User: How can a nanobody grip a helical surface where acidic side chains mingle with basic, aromatic and greasy ones? The target is a putative pre-16S rRNA nuclease from a candidate division Zixibacteria bacterium.

Target: MLTVLMLHMANGLRIYLRMRIMAIDFGTKKIGLAFTDPTLSFVSRTLTLRVKSEKEAAQKAVEFVSSEDVHKIILGYPLNDDGTKSEMTHRVEDFRKRLEQLVDIEIEYSDERYTSEEAEKYLHQMGKSIKGNKNRIDAISAALILNDYLGEQRR

Starting nanobody: EVQLVESGGGLVQPGGSLRLSCAASGSISRIFRMAWYRQAPGKGRELVAGIFSDGSTRYADSVKGRFTISRDNAKNTLYLQMNSLRPEDTAVYYCAFRILGPSGLHGNYYWGQGTLVTVSS

Here is the predicted structure of the unmutated complex.
Amino acid sequence: MLTVLMLHMANGLRIYLRMRIMAIDFGTKKIGLAFTDPTLSFVSRTLTLRVKSEKEAAQKAVEFVSSEDVHKIILGYPLNDDGTKSEMTHRVEDFRKRLEQLVDIEIEYSDERYTSEEAEKYLHQMGKSIKGNKNRIDAISAALILNDYLGEQRR
Amino acid sequence: EVQLVESGGGLVQPGGSLRLSCAASGSISRIFRMAWYRQAPGKGRELVAGIFSDGSTRYADSVKGRFTISRDNAKNTLYLQMNSLRPEDTAVYYCAFRILGPSGLHGNYYWGQGTLVTVSS
């Protein structure tokens, strides 16, 4: 009885220590990041990072894995509308390989074929111009990716 | 507590038609987007069609001209009219509603349980 309780508490503590899920909207010049709250219930933080290379993008993302106690990455997977791979799809695949060399956590792809368009519509409906908010597009796209994942898990 | 319930799936011959419905059980406000997704065996889930609160629509290339997404103006019901069905359309079809949260981006995203569409000769 006590041993089972202590194992349950230890598992719960482990969850609190490495609880967040991070979504990444990868781009060659900017990446969007979104993070869950510790209870994995909603998107609690988003940001955009400027990057000079895929190597820098991976290094910066990994820094957030540590600082935000991330245990899983949801990586946007930008297929063509017809479901075939694009040049960006291949770049995302290479980016994943770089991440796997730097961290030992689960990485899952999520379909993002339409997230940039959806992010623009989101800004428009919130009454914000796209010209003045281009850096928000990547962060909003990451948030949409993460929201899709969270919704699917609640199903 | 909101549940989305799909209906209208079934077995149909190539060239046939089906109309899918998605009804919400419960009260939902601030719907930003309603969408249909599908997942064929062994494949990832893909967007089929979406409709935004401003009425604009988006279709996957593979269904353009054959499928029509629509919503009931009485609200919270989503439809997918599927015409000229092909074996490649065989999949479990899911509806999904994206809701704006109090701060916008942190809203809930609801998925249905799915309805099977089989197109077989």

Advisor: It must bury nonpolar surface while finding partners for any charges it covers. All structures and binding effects here are computed from modelled interfaces, not measured. Numbering runs sequentially along each chain, without an antibody scheme, and mutations are always in the binder. The starting design is the running best, although the model cannot place it reliably on the target.

User: What does Y59W in CDR2 do together with R98Q in CDR3?

Advisor: Neither original residue has dependable contacts yet. The variant ranks lower. Enlarging one ring and removing a positive charge leaves the pose uncertain, so no contact explains the drop.

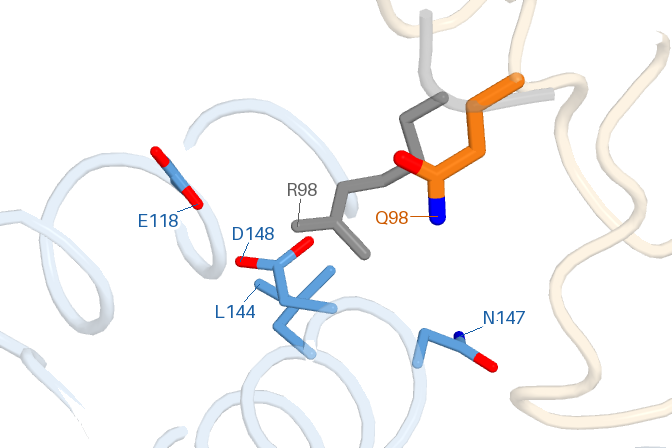
R98Q near target E118, L144, N147 and D148, with the old side chain gray, the new one orange and target residues blue. Only one of the repeated predictions is pictured each time, with dashes for its possible hydrogen bonds; the text follows the consensus of the predictions, so the two can differ.

User: And R33L in CDR1 with R58N in CDR2?

Advisor: Neither arginine has an established partner. Predicted binding is reduced, and the pose stays unresolved. Losing two positive charges might matter against an acidic surface, but that is conjecture.

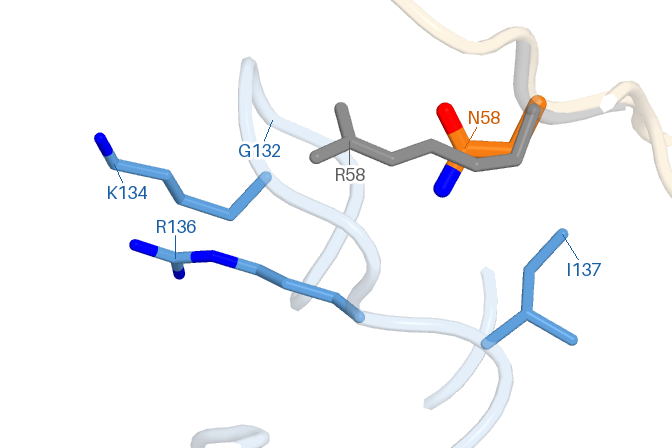
R58N near target G132, K134, R136 and I137, with the old binder overlaid on the new pose.

User: What about F52Y and Y59I, both in CDR2?

Advisor: These aromatics also lack known contacts. Adding a hydroxyl to one and making the other aliphatic is expected to hurt. No reliable interface emerges to show why.

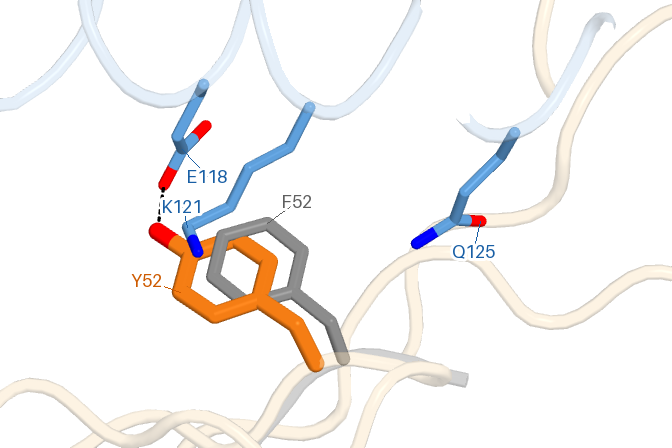
F52Y near target E118, K121 and Q125.

User: Suppose F52N is paired with G107H in CDR3?

Advisor: Neither the ring nor the glycine can yet be placed against the target. This polar pair is predicted to be deleterious, again without a trustworthy pose to interpret.

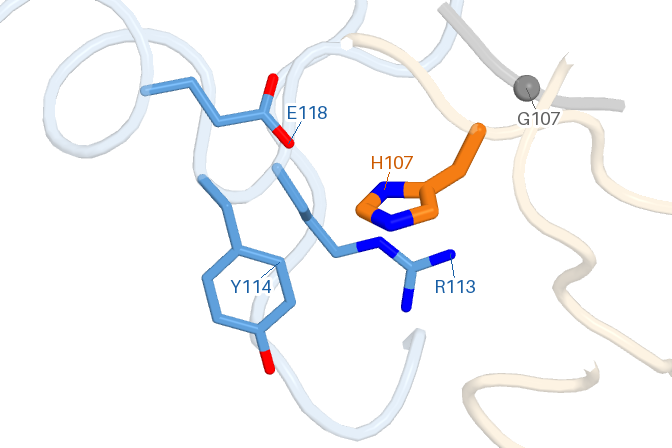
G107H near target R113, Y114 and E118, with the old binder overlaid on the new pose.

User: How does F32V in CDR1 fare with N108Y in CDR3?

Advisor: The original contacts are unknown, and the variant ranks below the start. Shrinking one side chain and enlarging the other does not settle the pose.

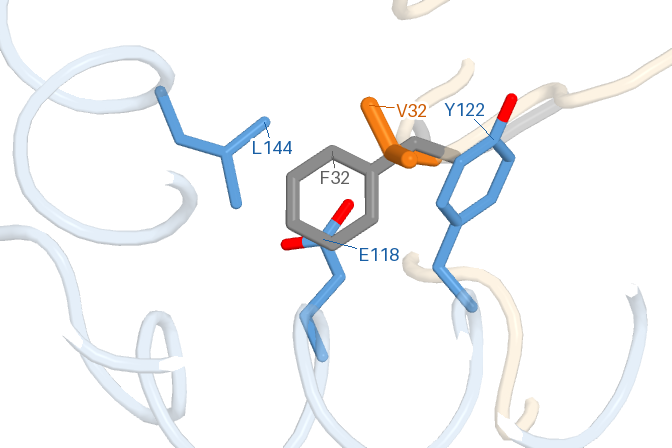
F32V near target E118, Y122 and L144, with the old binder overlaid on the new pose.

User: And R33L with L105A in CDR3?

Advisor: Neither old residue has a defined partner. The pair is predicted to diminish binding, with placement still uncertain. Both variants containing R33L rank lower, but neither isolates it.

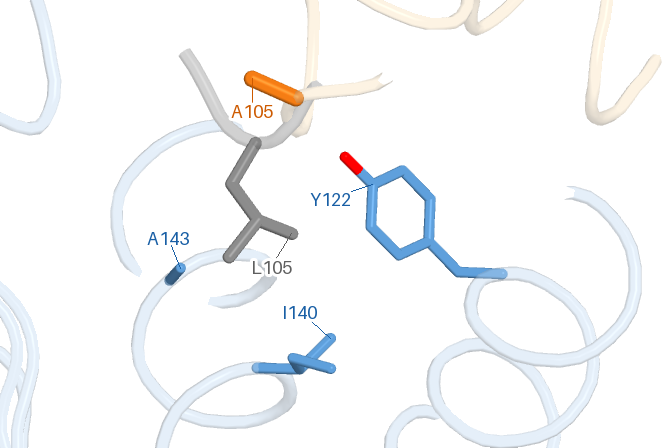
L105A near target Y122, I140 and A143.

User: What happens with F32L and G107L?

Advisor: From two positions with no assignable contacts, this pair is predicted to boost binding and becomes the running best. A credible pose appears: both leucines lie against target Y122, and binder L107 also meets target N147, hydrogen-bonding to it through the backbone. The leucines plausibly form a nonpolar clasp around the tyrosine, though their shares cannot be separated.

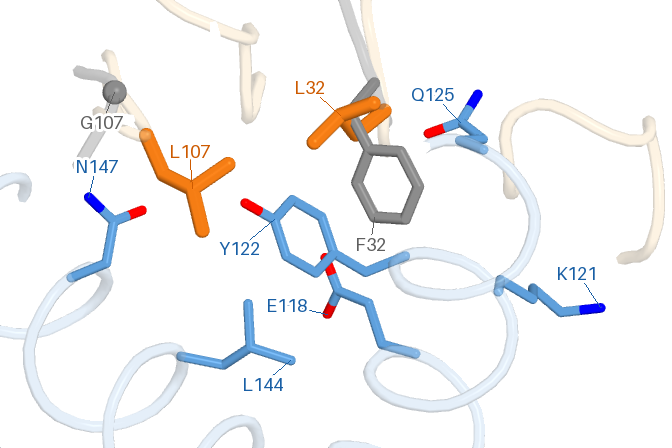
F32L and G107L with target E118, K121, Y122, Q125, L144 and N147.

User: Building on that, what about R98W and L107S?

Advisor: Binder R98 forms salt bridges with target E118 and D148, hydrogen-bonds to N147 and rests on L144. Binder L107 covers target Y122 and N147. Predicted binding is sharply reduced, and the pose becomes unreliable. Tryptophan cannot pair the charges and serine offers little nonpolar surface, so either could be responsible.

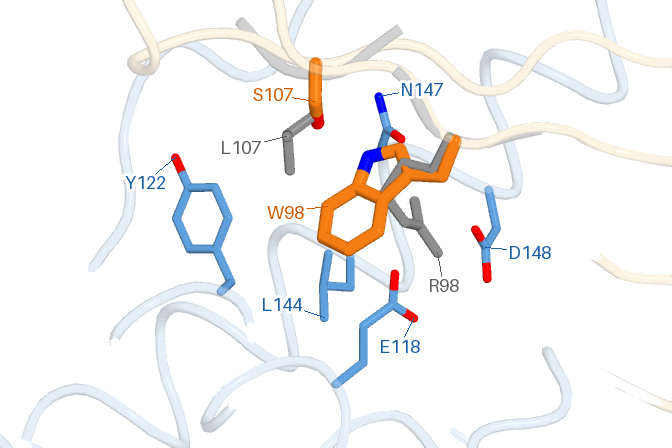
R98W and L107S overlaid on the earlier pose, with target E118, Y122, L144, N147 and D148.

User: What do R58Q and L105P do?

Advisor: Binder R58 lies against target Y114 and forms a salt bridge with E117, while binder L105 has no persistent contact. Predicted binding is greatly improved, making this the running best. Binder Q58 hydrogen-bonds to target E117, and binder P105 settles against target V43, S44, R45 and T46. Binder I31 gains a backbone hydrogen bond to target Q125, and a repulsion between binder D61 and target D82 disappears. Proline may stiffen CDR3 in a useful shape, but glutamine could also contribute.

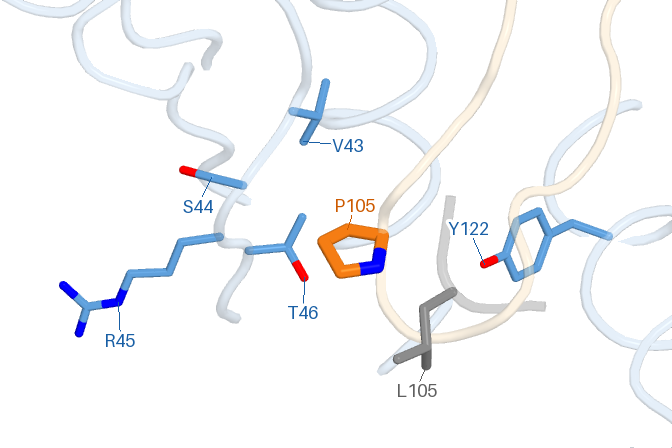
L105P with target V43, S44, R45, T46 and Y122, with the old binder overlaid on the new pose.

User: How about L32F with Q58D?

Advisor: Binder L32 nestles among target E118, K121 and Y122, and binder Q58 bonds to target E117. The variant ranks far lower and has no dependable pose. Phenylalanine may crowd the leucine's niche, while aspartate would put a negative charge beside a glutamate.

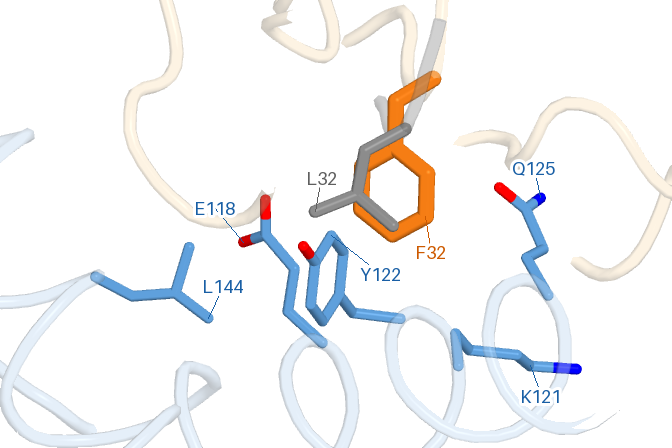
L32F with target E118, K121, Y122, Q125 and L144.

User: And R98Y with Y109D, both in CDR3?

Advisor: Binder R98 bridges target E118 and D148, and binder Y109 leans on target N147 and D148. The change is predicted to be strongly deleterious, leaving the placement uncertain. Removing a cation and adding an anion near target D148 probably both work against this acidic patch.

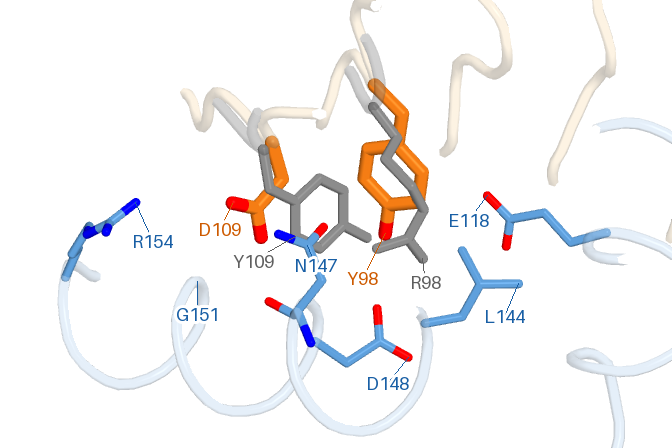
R98Y and Y109D overlaid on the earlier pose, with target E118, L144, N147, D148, G151 and R154.

User: What if F52M and L107M are combined?

Advisor: Binder F52 lies across target E117, E118 and K121, and binder L107 touches target Y122, A143 and N147. The methionines are expected to hurt considerably. Yet they keep those partners, and M107 adds target L144. Elsewhere, binder S56 loses its hydrogen bond to target K121, binder Y109 leaves target N147, and binder W111 leaves target R155. Flexible chains may brace the interface less well, although the local contacts alone do not explain the drop.

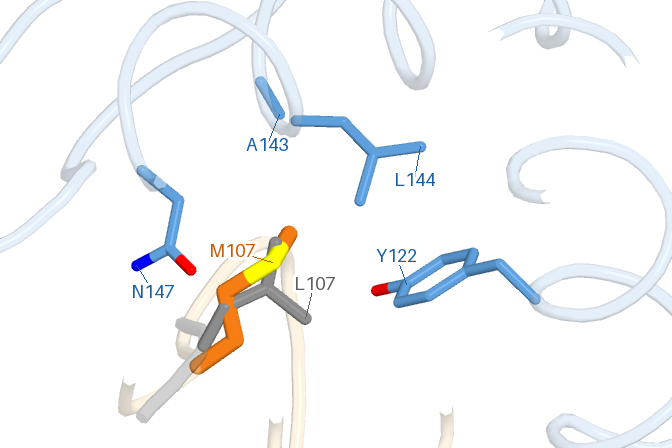
L107M with target Y122, A143, L144 and N147.

User: What about Y59F and L107I?

Advisor: Binder Y59 only grazes target Y114, while binder L107 spans target Y122, A143 and N147. Predicted binding is much reduced. Binder F59 still grazes the same tyrosine, but I107 retains only target N147, and binder P105 loses target V43 and T46. Isoleucine branches closer to the backbone, which may spoil the fit, though the lost hydroxyl at 59 cannot be excluded.

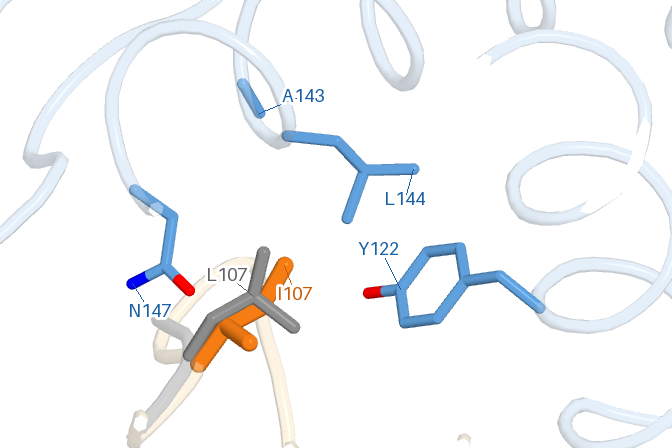
L107I with target Y122, A143, L144 and N147.

User: How do R30Y in CDR1 and P105T fare?

Advisor: Binder R30 brushes target Q125 and M126, and binder P105 sits against the target stretch from V43 to T46. The pair is predicted to diminish binding substantially. Neither replacement holds a lasting contact. Binder F52 and R98 gain target Y122, but binder L32 loses target E118 and K121, and binder I31 loses its bond to target Q125. The loops may shift without proline's constraint or the arginine.

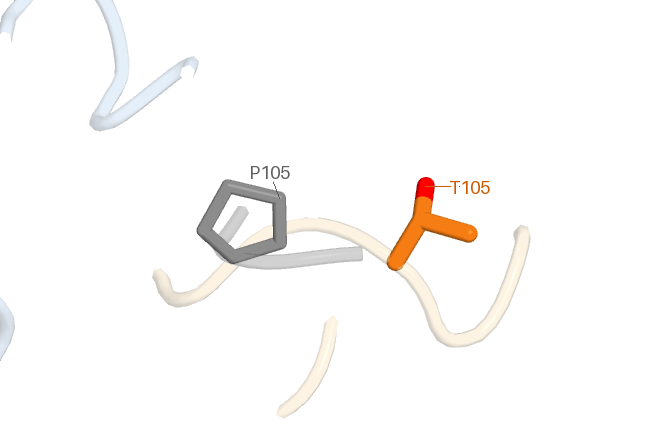
P105T, with the old binder overlaid on the new pose and no target residue close enough to draw.

User: And F52H with L107V?

Advisor: Binder F52 covers target E117, E118 and K121, and binder L107 reaches target Y122, A143 and N147. This variant ranks far below the running best, without a reliable pose. Histidine is more polar and valine shorter, so both probably weaken the nonpolar packing.

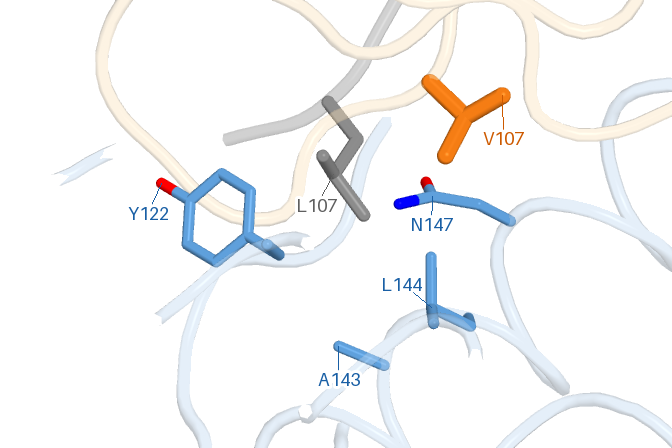
L107V with target Y122, A143, L144 and N147.

User: What do I99L and Y109Q do in CDR3?

Advisor: Binder I99 has no regular target partner, while binder Y109 rests on target N147 and D148. The pair is predicted to be beneficial and becomes the running best. Binder L99 stays out of contact, but Q109 hydrogen-bonds to target D148, a natural match for an amide. Binder E46 gains a salt bridge to target R113, binder L107 reaches target L144, and binder W111 bonds to the backbone of target D148. Binder I31 and R98 lose hydrogen bonds to target Q125 and N147, respectively. Glutamine offers the more direct explanation, but L99 could reshape the loop.

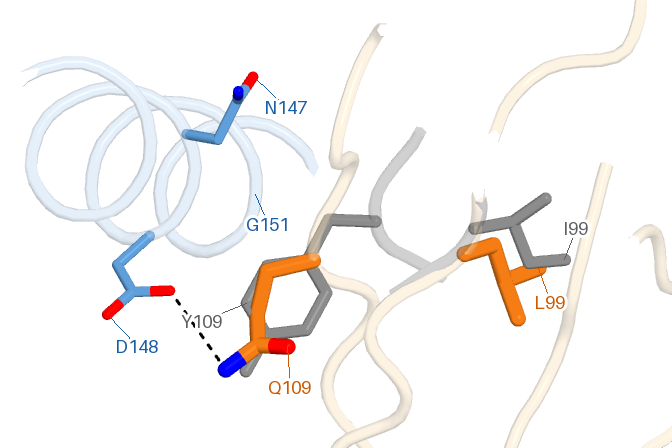
Y109Q and I99L with target N147, D148 and G151.

User: What about R30Q and R33H in CDR1?

Advisor: Binder R30 now hydrogen-bonds to the backbone of target Q125, and binder R33 forms a salt bridge with target E118. Predicted binding is greatly reduced, and the pose is no longer dependable. Both replacements are shorter and largely uncharged, so they probably cannot sustain those interactions.

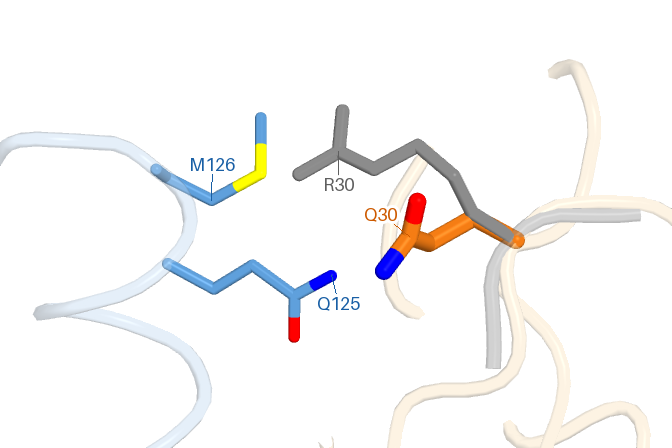
R30Q overlaid on the earlier pose, with target Q125 and M126.

User: And F52D with S53H in CDR2?

Advisor: Binder F52 lies over target E117, E118 and K121, and binder S53 hydrogen-bonds to target Q125. The pair is expected to hurt badly, and the model cannot place it reliably. Aspartate would face two glutamates, while histidine may be too bulky for the serine's spot.

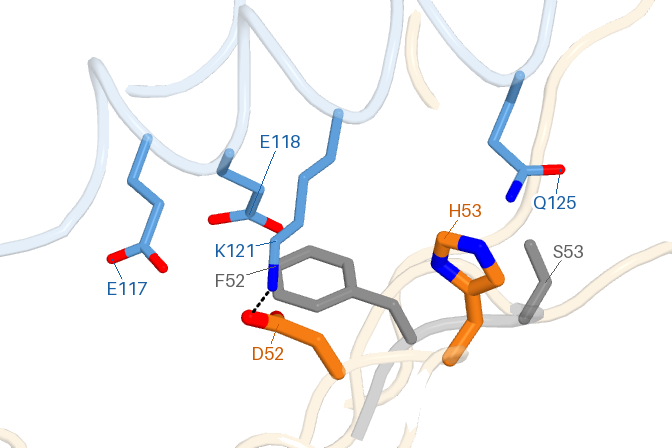
F52D and S53H with target E117, E118, K121 and Q125.

User: Which design is best overall?

Advisor: The one carrying F32L, R58Q, I99L, L105P, G107L and Y109Q. It ranks far higher than the start, with a confidently predicted interface.

Final nanobody: EVQLVESGGGLVQPGGSLRLSCAASGSISRILRMAWYRQAPGKGRELVAGIFSDGSTQYADSVKGRFTISRDNAKNTLYLQMNSLRPEDTAVYYCAFRLLGPSGPHLNQYWGQGTLVTVSS

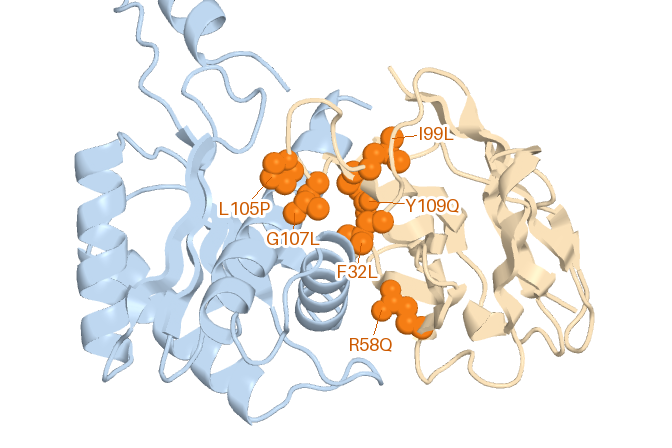
The whole final complex, with the target pale blue, the binder pale orange and side chains that differ from the start as orange spheres.

User: What does this target want from a binder?

Advisor: The predictions favor nonpolar cover for target Y122, ringed by matched polar groups, although paired mutations leave each position's role an inference. Binder leucines at 32 and 107 supply that cover, joined by L100 and P105, which in the final model touches this tyrosine instead of its earlier partners. Binder F52 adds a flat face over target E117, E118 and K121.

The target's acids suit binder arginines at 33 and 98, pairing with E118 and, for R98, also D148. Binder glutamines at 58 and 109 hydrogen-bond to target E117 and D148. The binder framework extends the interface: R45 and E46 pair with target E152 and R113, and W111 packs around target G151.

The predictions argue against acids at binder 52, 58 or 109, against giving up the arginines at 30, 33 or 98, and against replacing F52, P105 or L107. At 107, even variants with methionine, isoleucine or valine rank far lower, suggesting that shape matters as well as hydrophobicity.